Substitutions in an antibody Fv against a Nocardia farcinica putative toxin

The target was a putative toxin from Nocardia farcinica.

Target sequence: MQAKESFVGDSGKRRIPDDIDHGQSRLIEVKNVREQRLTEQIADDLSYCEDRGYEFVLITDDNTIIHHSLQALIDQGRIKHVKMDLQS

Starting heavy chain (HC) and light chain (LC), each numbered sequentially: VH: QVQLVQSGPEVKKPGASVKVSCKASGYPFTKFLISWVRQAPGQGLEWLGWIDPANGETNYAQKFQGRVTMTTDTSTSTASMELRSLRSDDTAVYYCARYRSRRGPNSGRRSYYPREPWGQGTLVTVSS VL: DIQMTQSPVSLSASVGDRVTITCRASQSIGNYLNWYQQKPGRAPKLLIYYASIKKTGGPSRFSGRGSETEFSLTISSLQPEDFATYYCQQTYSEVFTFGQGTKLEIK

Predicted complex (target, then binder):
Amino acid sequence: MQAKESFVGDSGKRRIPDDIDHGQSRLIEVKNVREQRLTEQIADDLSYCEDRGYEFVLITDDNTIIHHSLQALIDQGRIKHVKMDLQS
Amino acid sequence: QVQLVQSGPEVKKPGASVKVSCKASGYPFTKFLISWVRQAPGQGLEWLGWIDPANGETNYAQKFQGRVTMTTDTSTSTASMELRSLRSDDTAVYYCARYRSRRGPNSGRRSYYPREPWGQGTLVTVSS
Amino acid sequence: DIQMTQSPVSLSASVGDRVTITCRASQSIGNYLNWYQQKPGRAPKLLIYYASIKKTGGPSRFSGRGSETEFSLTISSLQPEDFATYYCQQTYSEVFTFGQGTKLEIK
């Protein structure tokens, strides 16, 4: 298992996203939760991507409810939201 | 680390032109717009325009149409703003800043959002 | 160009006060409005984007409201470090106009 890359976010906290692919300029977070909000972690991941011109891919379960602040960022194209069946 | 480093201060006479440069580092230069903003002493922020380094597209504030030209040099990651026919009221600190643009998943409108940091500012003084 | 009009132009308030600054757009701009704080001799700092979303790491006492043509920035309990000039900016159009600014002086 390959060690995941970390960074220090704008919040001052160290973050370990599920994947950072520098070759594809992409950061991936997988969240298997009932509701996903624009958390400090998600905001730190987004800021990391936006400073570098990276794509932020957020993967959630098909049934995850997206909070309106996070949905606004998805609607603007700032976060790419991908739904998957994470219950299988 | 992202940096926008601007050229040094300028002193000009009315009627002259000035060119302020902004050298970018720490990010993929062509993925971001470069926007220019000025601030006269004791006054507010005034947006001049932006340039897209990827294709040379520009948009200027109506007030500066015909007097401003923005360019980029992708080989040096440098943006430049030239302001012509200077007047004393063009005395200001000029800033460069970058913006990202994206479209939503439904081929919607472009969203534009600012990124920090700004350039350090370049004082341009226009005096007789 | 879309004109952004702030009010008041300046105000004085005491530490602990609740203050509200307003910004009006000359046409509907959806939620494409940013709020900045600027201290003398420094570049502006982003506080709020998309009308109401706080920039991460910023103070929780700042909040943004509004949509379309009417927007406000509220500081719920004014602190000494909030002495600054505040600007709204629209990015709805491709011409990113600023409001004229609101200077907040603390008594």
């Amino acid at each position: 298992m390959q060690a995941k890359e970390s960074f220090v976010g704008d919040s001052g906290k160290r973050r370990i996203p599920d994947d950072i692919d520098h070759g594809q300029s992409r950061l991936i977070e997988v969240k298997n939760v009932r509701e996903q909000r624009l958390t400090e972690q998600i905001a730190d991941d987004l800021s990391y991507c936006e400073d570098r011109g990276y794509e932020f891919v957020l993967i959630t379960d098909d049934n995850t409810i997206i909070h309106h602040s996070l949905q606004a960022l998805i609607d603007q194209g700032r976060i790419k939201h991908v739904k998957m069946d994470l219950q299988s | 680390q992202v940096q926008l480093v601007q050229s040094g201060p300028e002193v000009k006479k009315p009627g002259a032109s000035v060119k302020v440069s902004c050298k970018a580092s720490g990010y993929p230069f062509t993925k971001f717009l470069i926007s220019w903003v000025r601030q006269a002493p004791g006054q507010g922020l005034e947006w001049l325009g932006w340039i897209d380094p990827a294709n040379g597209e520009t948009n200027y504030a109506q007030k500066f149409q015909g007097r401003v030209t923005m360019t980029t040099d992708t080989s040096t990651s440098t943006a430049s703003m030239e302001l012509r026919s200077l007047r004393s009221d063009d005395t200001a600190v000029y800033y460069c800043a970058r913006y990202r643009s994206r479209r939503g998943p439904n081929s919607g409108r472009r969203s534009y959002y600012p990124r920090e940091p700004w350039g350090q500012g370049t004082l341009v003084t226009v005096s007789s | 160009d879309i004109q952004m009009t702030q009010s008041p132009v300046s105000l004085s308030a005491s530490v602990g006060d609740r203050v509200t600054i307003t910004c009006r757009a000359s046409q509907s701009i959806g939620n494409y409005l940013n709020w900045y704080q600027q201290k003398p001799g420094r570049a502006p700092k982003l506080l709020i984007y998309y009308a109401s979303i706080k920039k991460t790491g910023g103070p929780s006492r700042f909040s943004g409201r509004g949509s379309e043509t009417e927007f406000s920035l509220t500081i719920s309990s004014l602190q000494p470090e909030d002495f600054a000039t505040y600007y709204c900016q629209q990015t709805y159009s491709e011409v990113f106009t600023f409001g004229q600014g609101t200077k907040l002086e603390i008594k």

All structures and binding changes here were predicted by a computational model, not measured.

Round one introduced HC P28Y, LC Y50E and LC T56R into the starting design, and predicted binding declined sharply. HC P28 had rested against target R52, LC Y50 against target A72 and Q76, and LC T56 against target D10 and A43. The variant could not be placed reliably on the target, and no single substitution could be blamed.

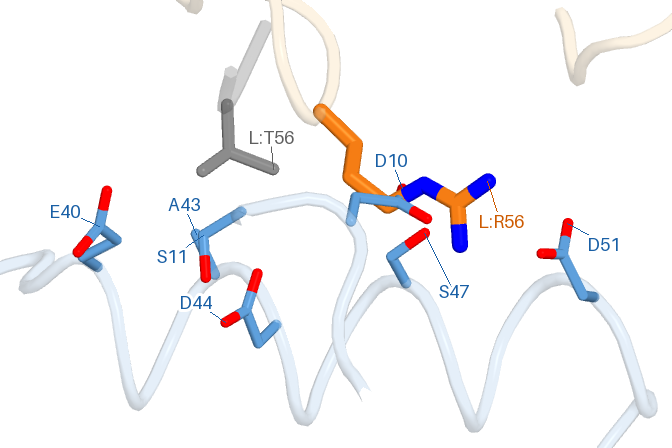
LC T56R, overlaid on the earlier pose near target D10, E40 and A43, with the old side chain gray, the new one orange and target residues blue. Dashes in these pictures mark polar contacts in a single prediction; the discussion ignores those that don't recur across predictions.

In round two, the computed effect of LC K55R on binding was strongly detrimental. The lysine, in CDR-L2, had only grazed target D10. Arginine kept the positive charge yet left no dependable pose, a result that so faint a contact did not explain.

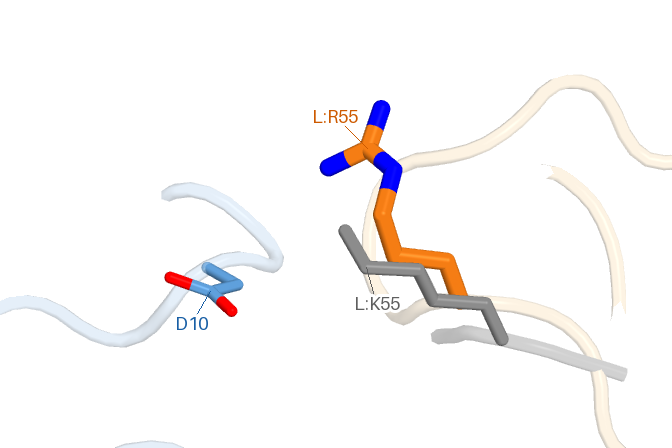
LC K55R beside target D10.

Round three's HC R103T probably improved binding, according to the model. Both side chains at this CDR-H3 position merely brushed target Q76 and G77, but neighboring HC R102 gained packing against target R78. A shorter, uncharged residue may have let that neighbor settle. This design became the incumbent, the basis for further substitutions.

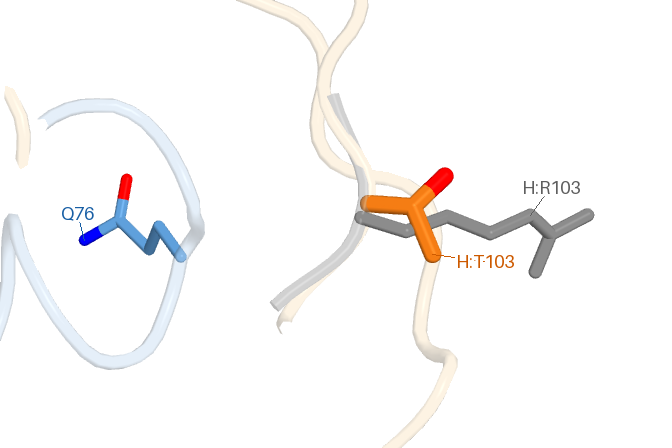
HC R103T beside target Q76.

When round four added HC S101R, HC Y113L and LC K55R, predicted binding held roughly steady. The Fv took a different pose, with HC L113 against target D10, whereas the tyrosine had met target E50 and R78. Neither new arginine made a lasting contact. The rearrangement may explain why LC K55R was tolerated this time. The incumbent stayed.

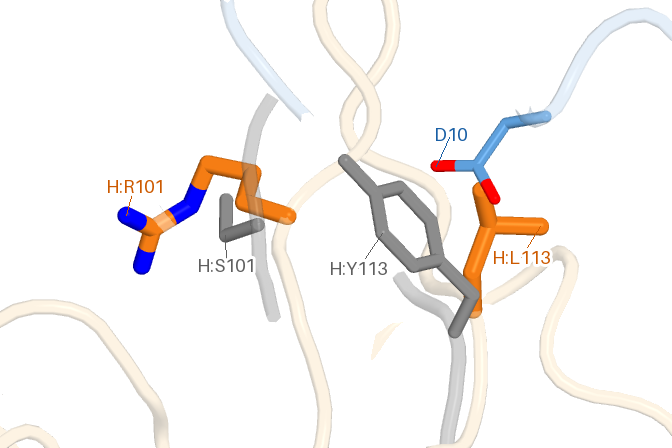
HC Y113L and HC S101R with target D10, the old binder overlaid on the new pose.

The effect of HC E116V on modelled binding in round five was severely detrimental. This CDR-H3 glutamate had scarcely reached target D51, yet with valine the pose became uncertain. Target contacts did not account for the loss; perhaps the glutamate supported the loop's shape.

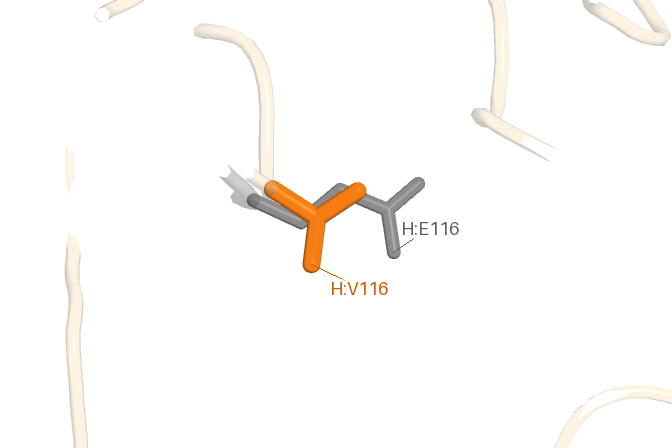
HC E116V, with the variant overlaid on the earlier pose.

Round six's HC R100V, HC S111Y and LC N31S were predicted to improve binding. In CDR-H3, V100 lay against target E50, whereas the arginine had met target G53, and Y111 packed against target Q76, which the incumbent's serine only skimmed. Valine and tyrosine plausibly offered good surfaces for the carbon stems of those polar side chains. LC position 31 made no stable contact either way.

Elsewhere, HC Y27 and P28 gained contact with target D51, and LC T56 with target S11. HC K31 lost its packing and backbone hydrogen bond to target G53, and HC F32 left target R52. The credit could not be divided, and all three substitutions passed into the new incumbent.

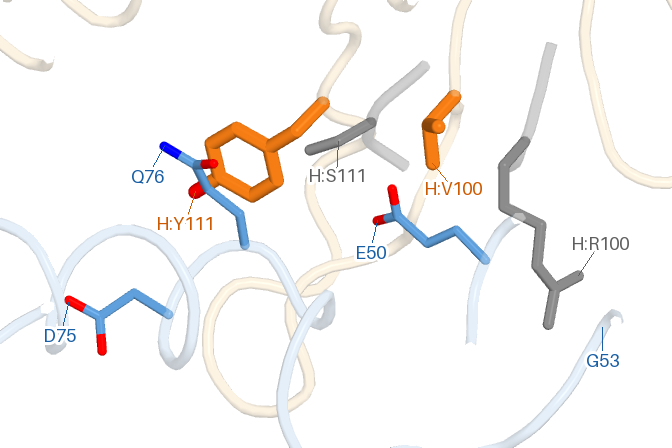
HC R100V and HC S111Y with target E50, G53, D75 and Q76.

When HC R102K, HC P105A and LC T56I were introduced in round seven, predicted binding fell steeply. HC K102 kept target G77 but lost the arginine's contact with target R78, while HC A105 grazed only D75 of the target stretch that proline had skirted. LC I56 added target A43 to S11 and E40. Losing the R78 contact or proline's rigidity may have outweighed the extra packing.

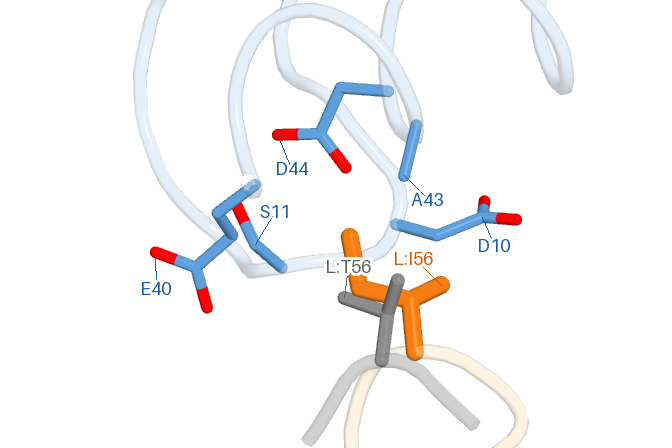
LC T56I near target S11, E40 and A43.

In round eight, the computed effect of HC P28N, HC R98Y and HC Y111W was highly unfavorable, with no trustworthy pose. In the incumbent, HC P28 met target D51 and R52, HC Y111 met target Q76, and HC R98 formed a salt bridge with target D51. Tyrosine cannot supply that charge pairing, which was a plausible cause but was not tested alone.

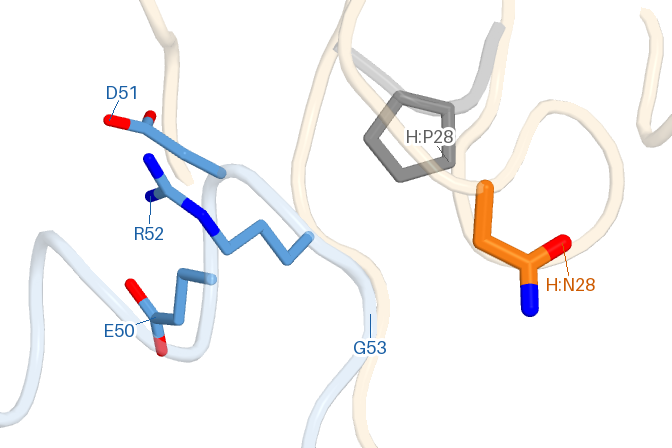
HC P28N near target D51 and R52.

Round nine's HC P105E, LC Y50E and LC T56A were expected to impair binding greatly. The pose shifted: LC E50 formed a salt bridge with target R78 in place of the tyrosine's packing against target A72. LC position 56 traded target S11 and E40 for D10, and HC E105 brushed the like-charged target D75. Meanwhile HC R98 lost its salt bridge to target D51, and HC Y27 and P28 lost that residue too. The new charge pair apparently could not compensate.

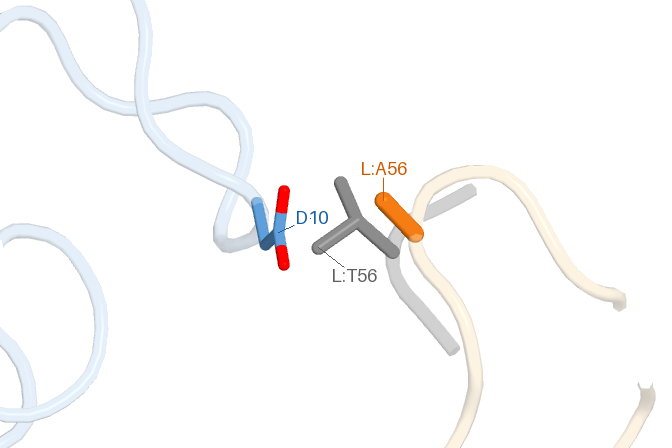
LC T56A beside target D10, the old binder overlaid on the new pose.

When round ten introduced HC R115H, modelled binding dropped markedly. This CDR-H3 arginine had formed salt bridges with target E50 and D51. Histidine still touched E50 and hydrogen-bonded to D51, but it is shorter and mostly neutral. The acidic pair seemed to want a full positive charge, even with target R78 nearby.

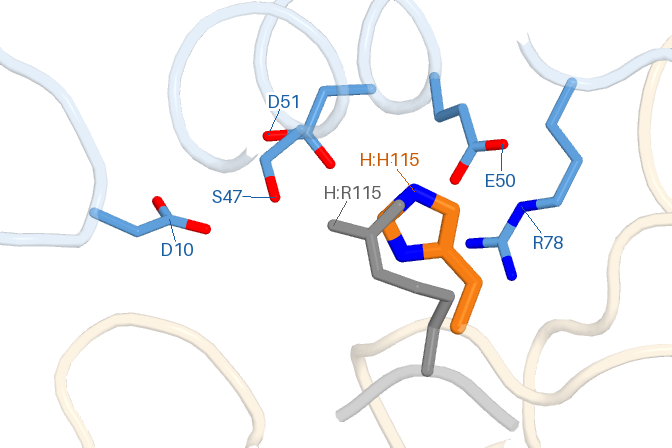
HC R115H with target E50, D51 and R78.

The predicted effect of HC P28L, HC Y111V and LC I53M in round eleven was very damaging. The originals had met separate patches: HC P28 at target D51 and R52, HC Y111 at target Q76, and LC I53 at target L38 and S69. No reliable pose emerged, suggesting that hydrophobic character alone was insufficient at one or more of these sites.

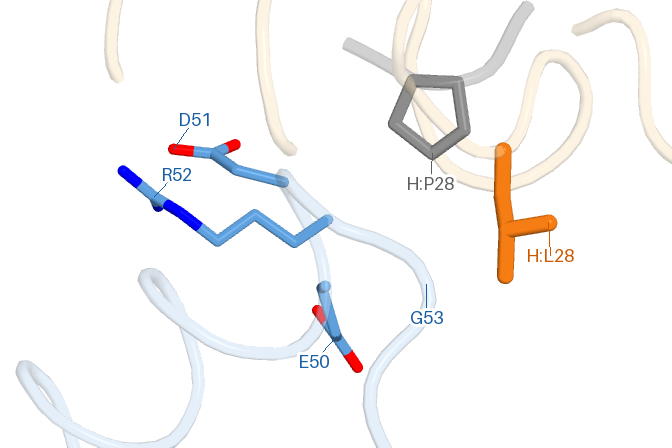
HC P28L near target D51 and R52.

Round twelve's HC R102I probably impaired binding severely, by the model's estimate. Isoleucine retained the packing against target G77 and R78, but HC V100 lost target E50 and LC Y32 lost target Q76. The local contacts gave no explanation. Since the lysine variant also fared poorly, arginine's reach or flat head group may have mattered more than charge alone.

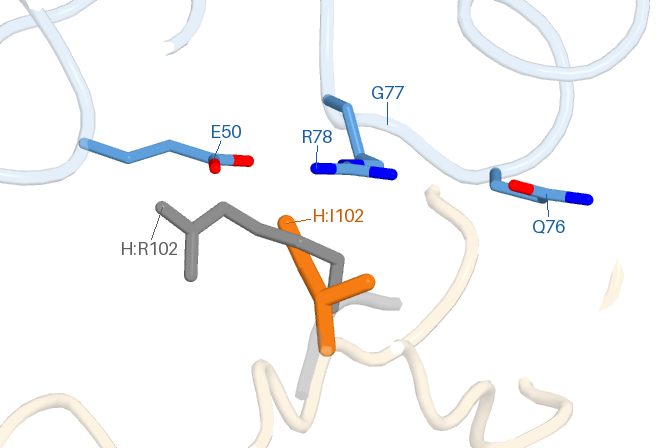
HC R102I with target E50, Q76, G77 and R78.

With HC F32N introduced in round thirteen, predicted binding declined heavily. The CDR-H1 phenylalanine had leaned on target E50, whereas asparagine found no lasting partner, and HC Y27 and P28 lost target D51. The large ring probably helped seat this loop against the target helix.

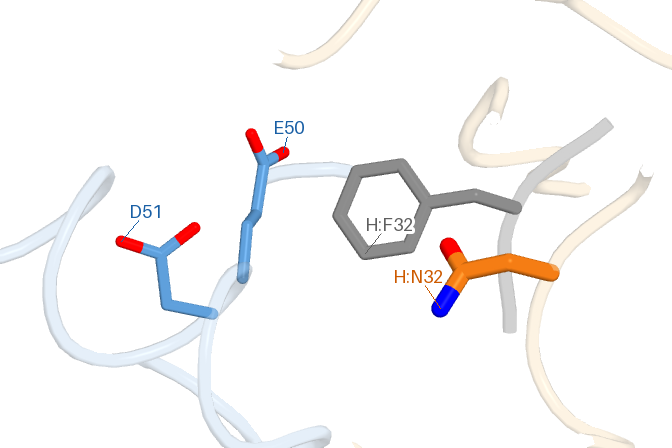
HC F32N beside target E50 and D51.

In round fourteen, the modelled effect of HC P28Y, LC Y49F and LC T56R was strongly adverse, and the pose was unresolved. Framework residue LC Y49 had made only glancing contact with target L38, L73 and R78, while HC P28 sat against target D51 and R52, and LC T56 against target S11 and E40. The two substitutions shared with round one were suspects, though neither was isolated.

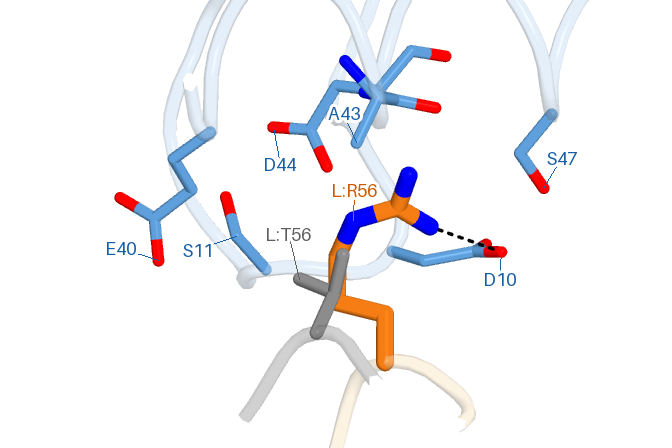
LC T56R near target S11, E40 and D44.

Round fifteen's HC Y111M was predicted to weaken binding greatly. The tyrosine had lain against target Q76, and flexible methionine yielded no convincing pose. Loss of the ring may have contributed, but could not be the whole story, since earlier designs held a pose with serine there.

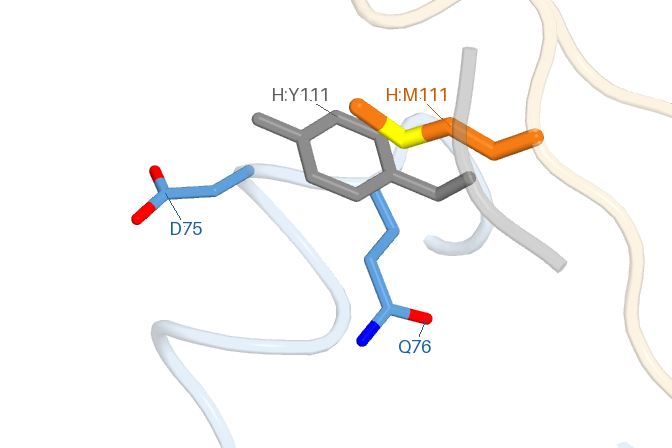
HC Y111M beside target D75 and Q76.

The best design overall was the incumbent from round six, carrying HC R100V, HC R103T, HC S111Y and LC N31S. Its interface was modelled with confidence, and its predicted binding was far better than the starting design's.

Final sequence: VH: QVQLVQSGPEVKKPGASVKVSCKASGYPFTKFLISWVRQAPGQGLEWLGWIDPANGETNYAQKFQGRVTMTTDTSTSTASMELRSLRSDDTAVYYCARYVSRTGPNSGRRYYYPREPWGQGTLVTVSS VL: DIQMTQSPVSLSASVGDRVTITCRASQSIGSYLNWYQQKPGRAPKLLIYYASIKKTGGPSRFSGRGSETEFSLTISSLQPEDFATYYCQQTYSEVFTFGQGTKLEIK

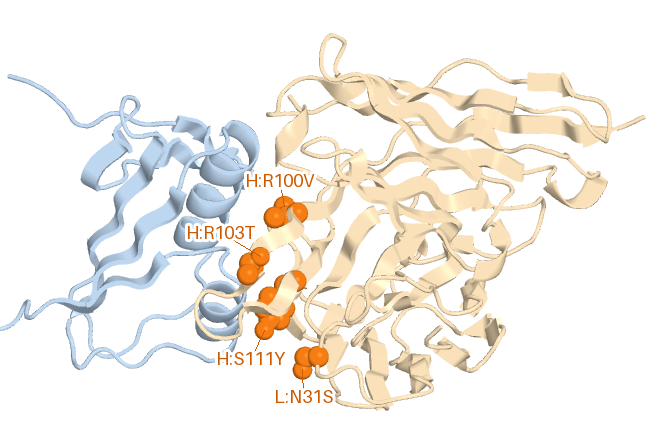
The final complex, with the target pale blue, the binder pale orange and side chains that differ from the start as orange spheres.

The predictions favored a binder that met target E50 and D51 with both charge and packing. Arginines at HC 98 and 115 supplied salt bridges, surrounded by the rings and nonpolar surfaces of HC Y27, P28, F32 and V100. Along target Q76 to R78, they favored arginine at HC 102, threonine beside it at 103, and tyrosines at HC 111 and LC 32, with HC Y113 hydrogen-bonding to target E50 and R78. Uncharged LC Y50, I53 and T56 completed the interface. Single substitutions gave the clearest support for HC F32, R102, T103, Y111 and R115.

The predictions disfavored removing the positive charge facing the acidic pair, replacing the rings at HC 32 and 111 with asparagine and methionine, and assuming that lightly contacting residues such as HC E116 and LC K55 were free to change. Every combination that altered HC P28, HC P105, LC Y50 or LC T56 also did much worse, although their individual roles remained unsettled.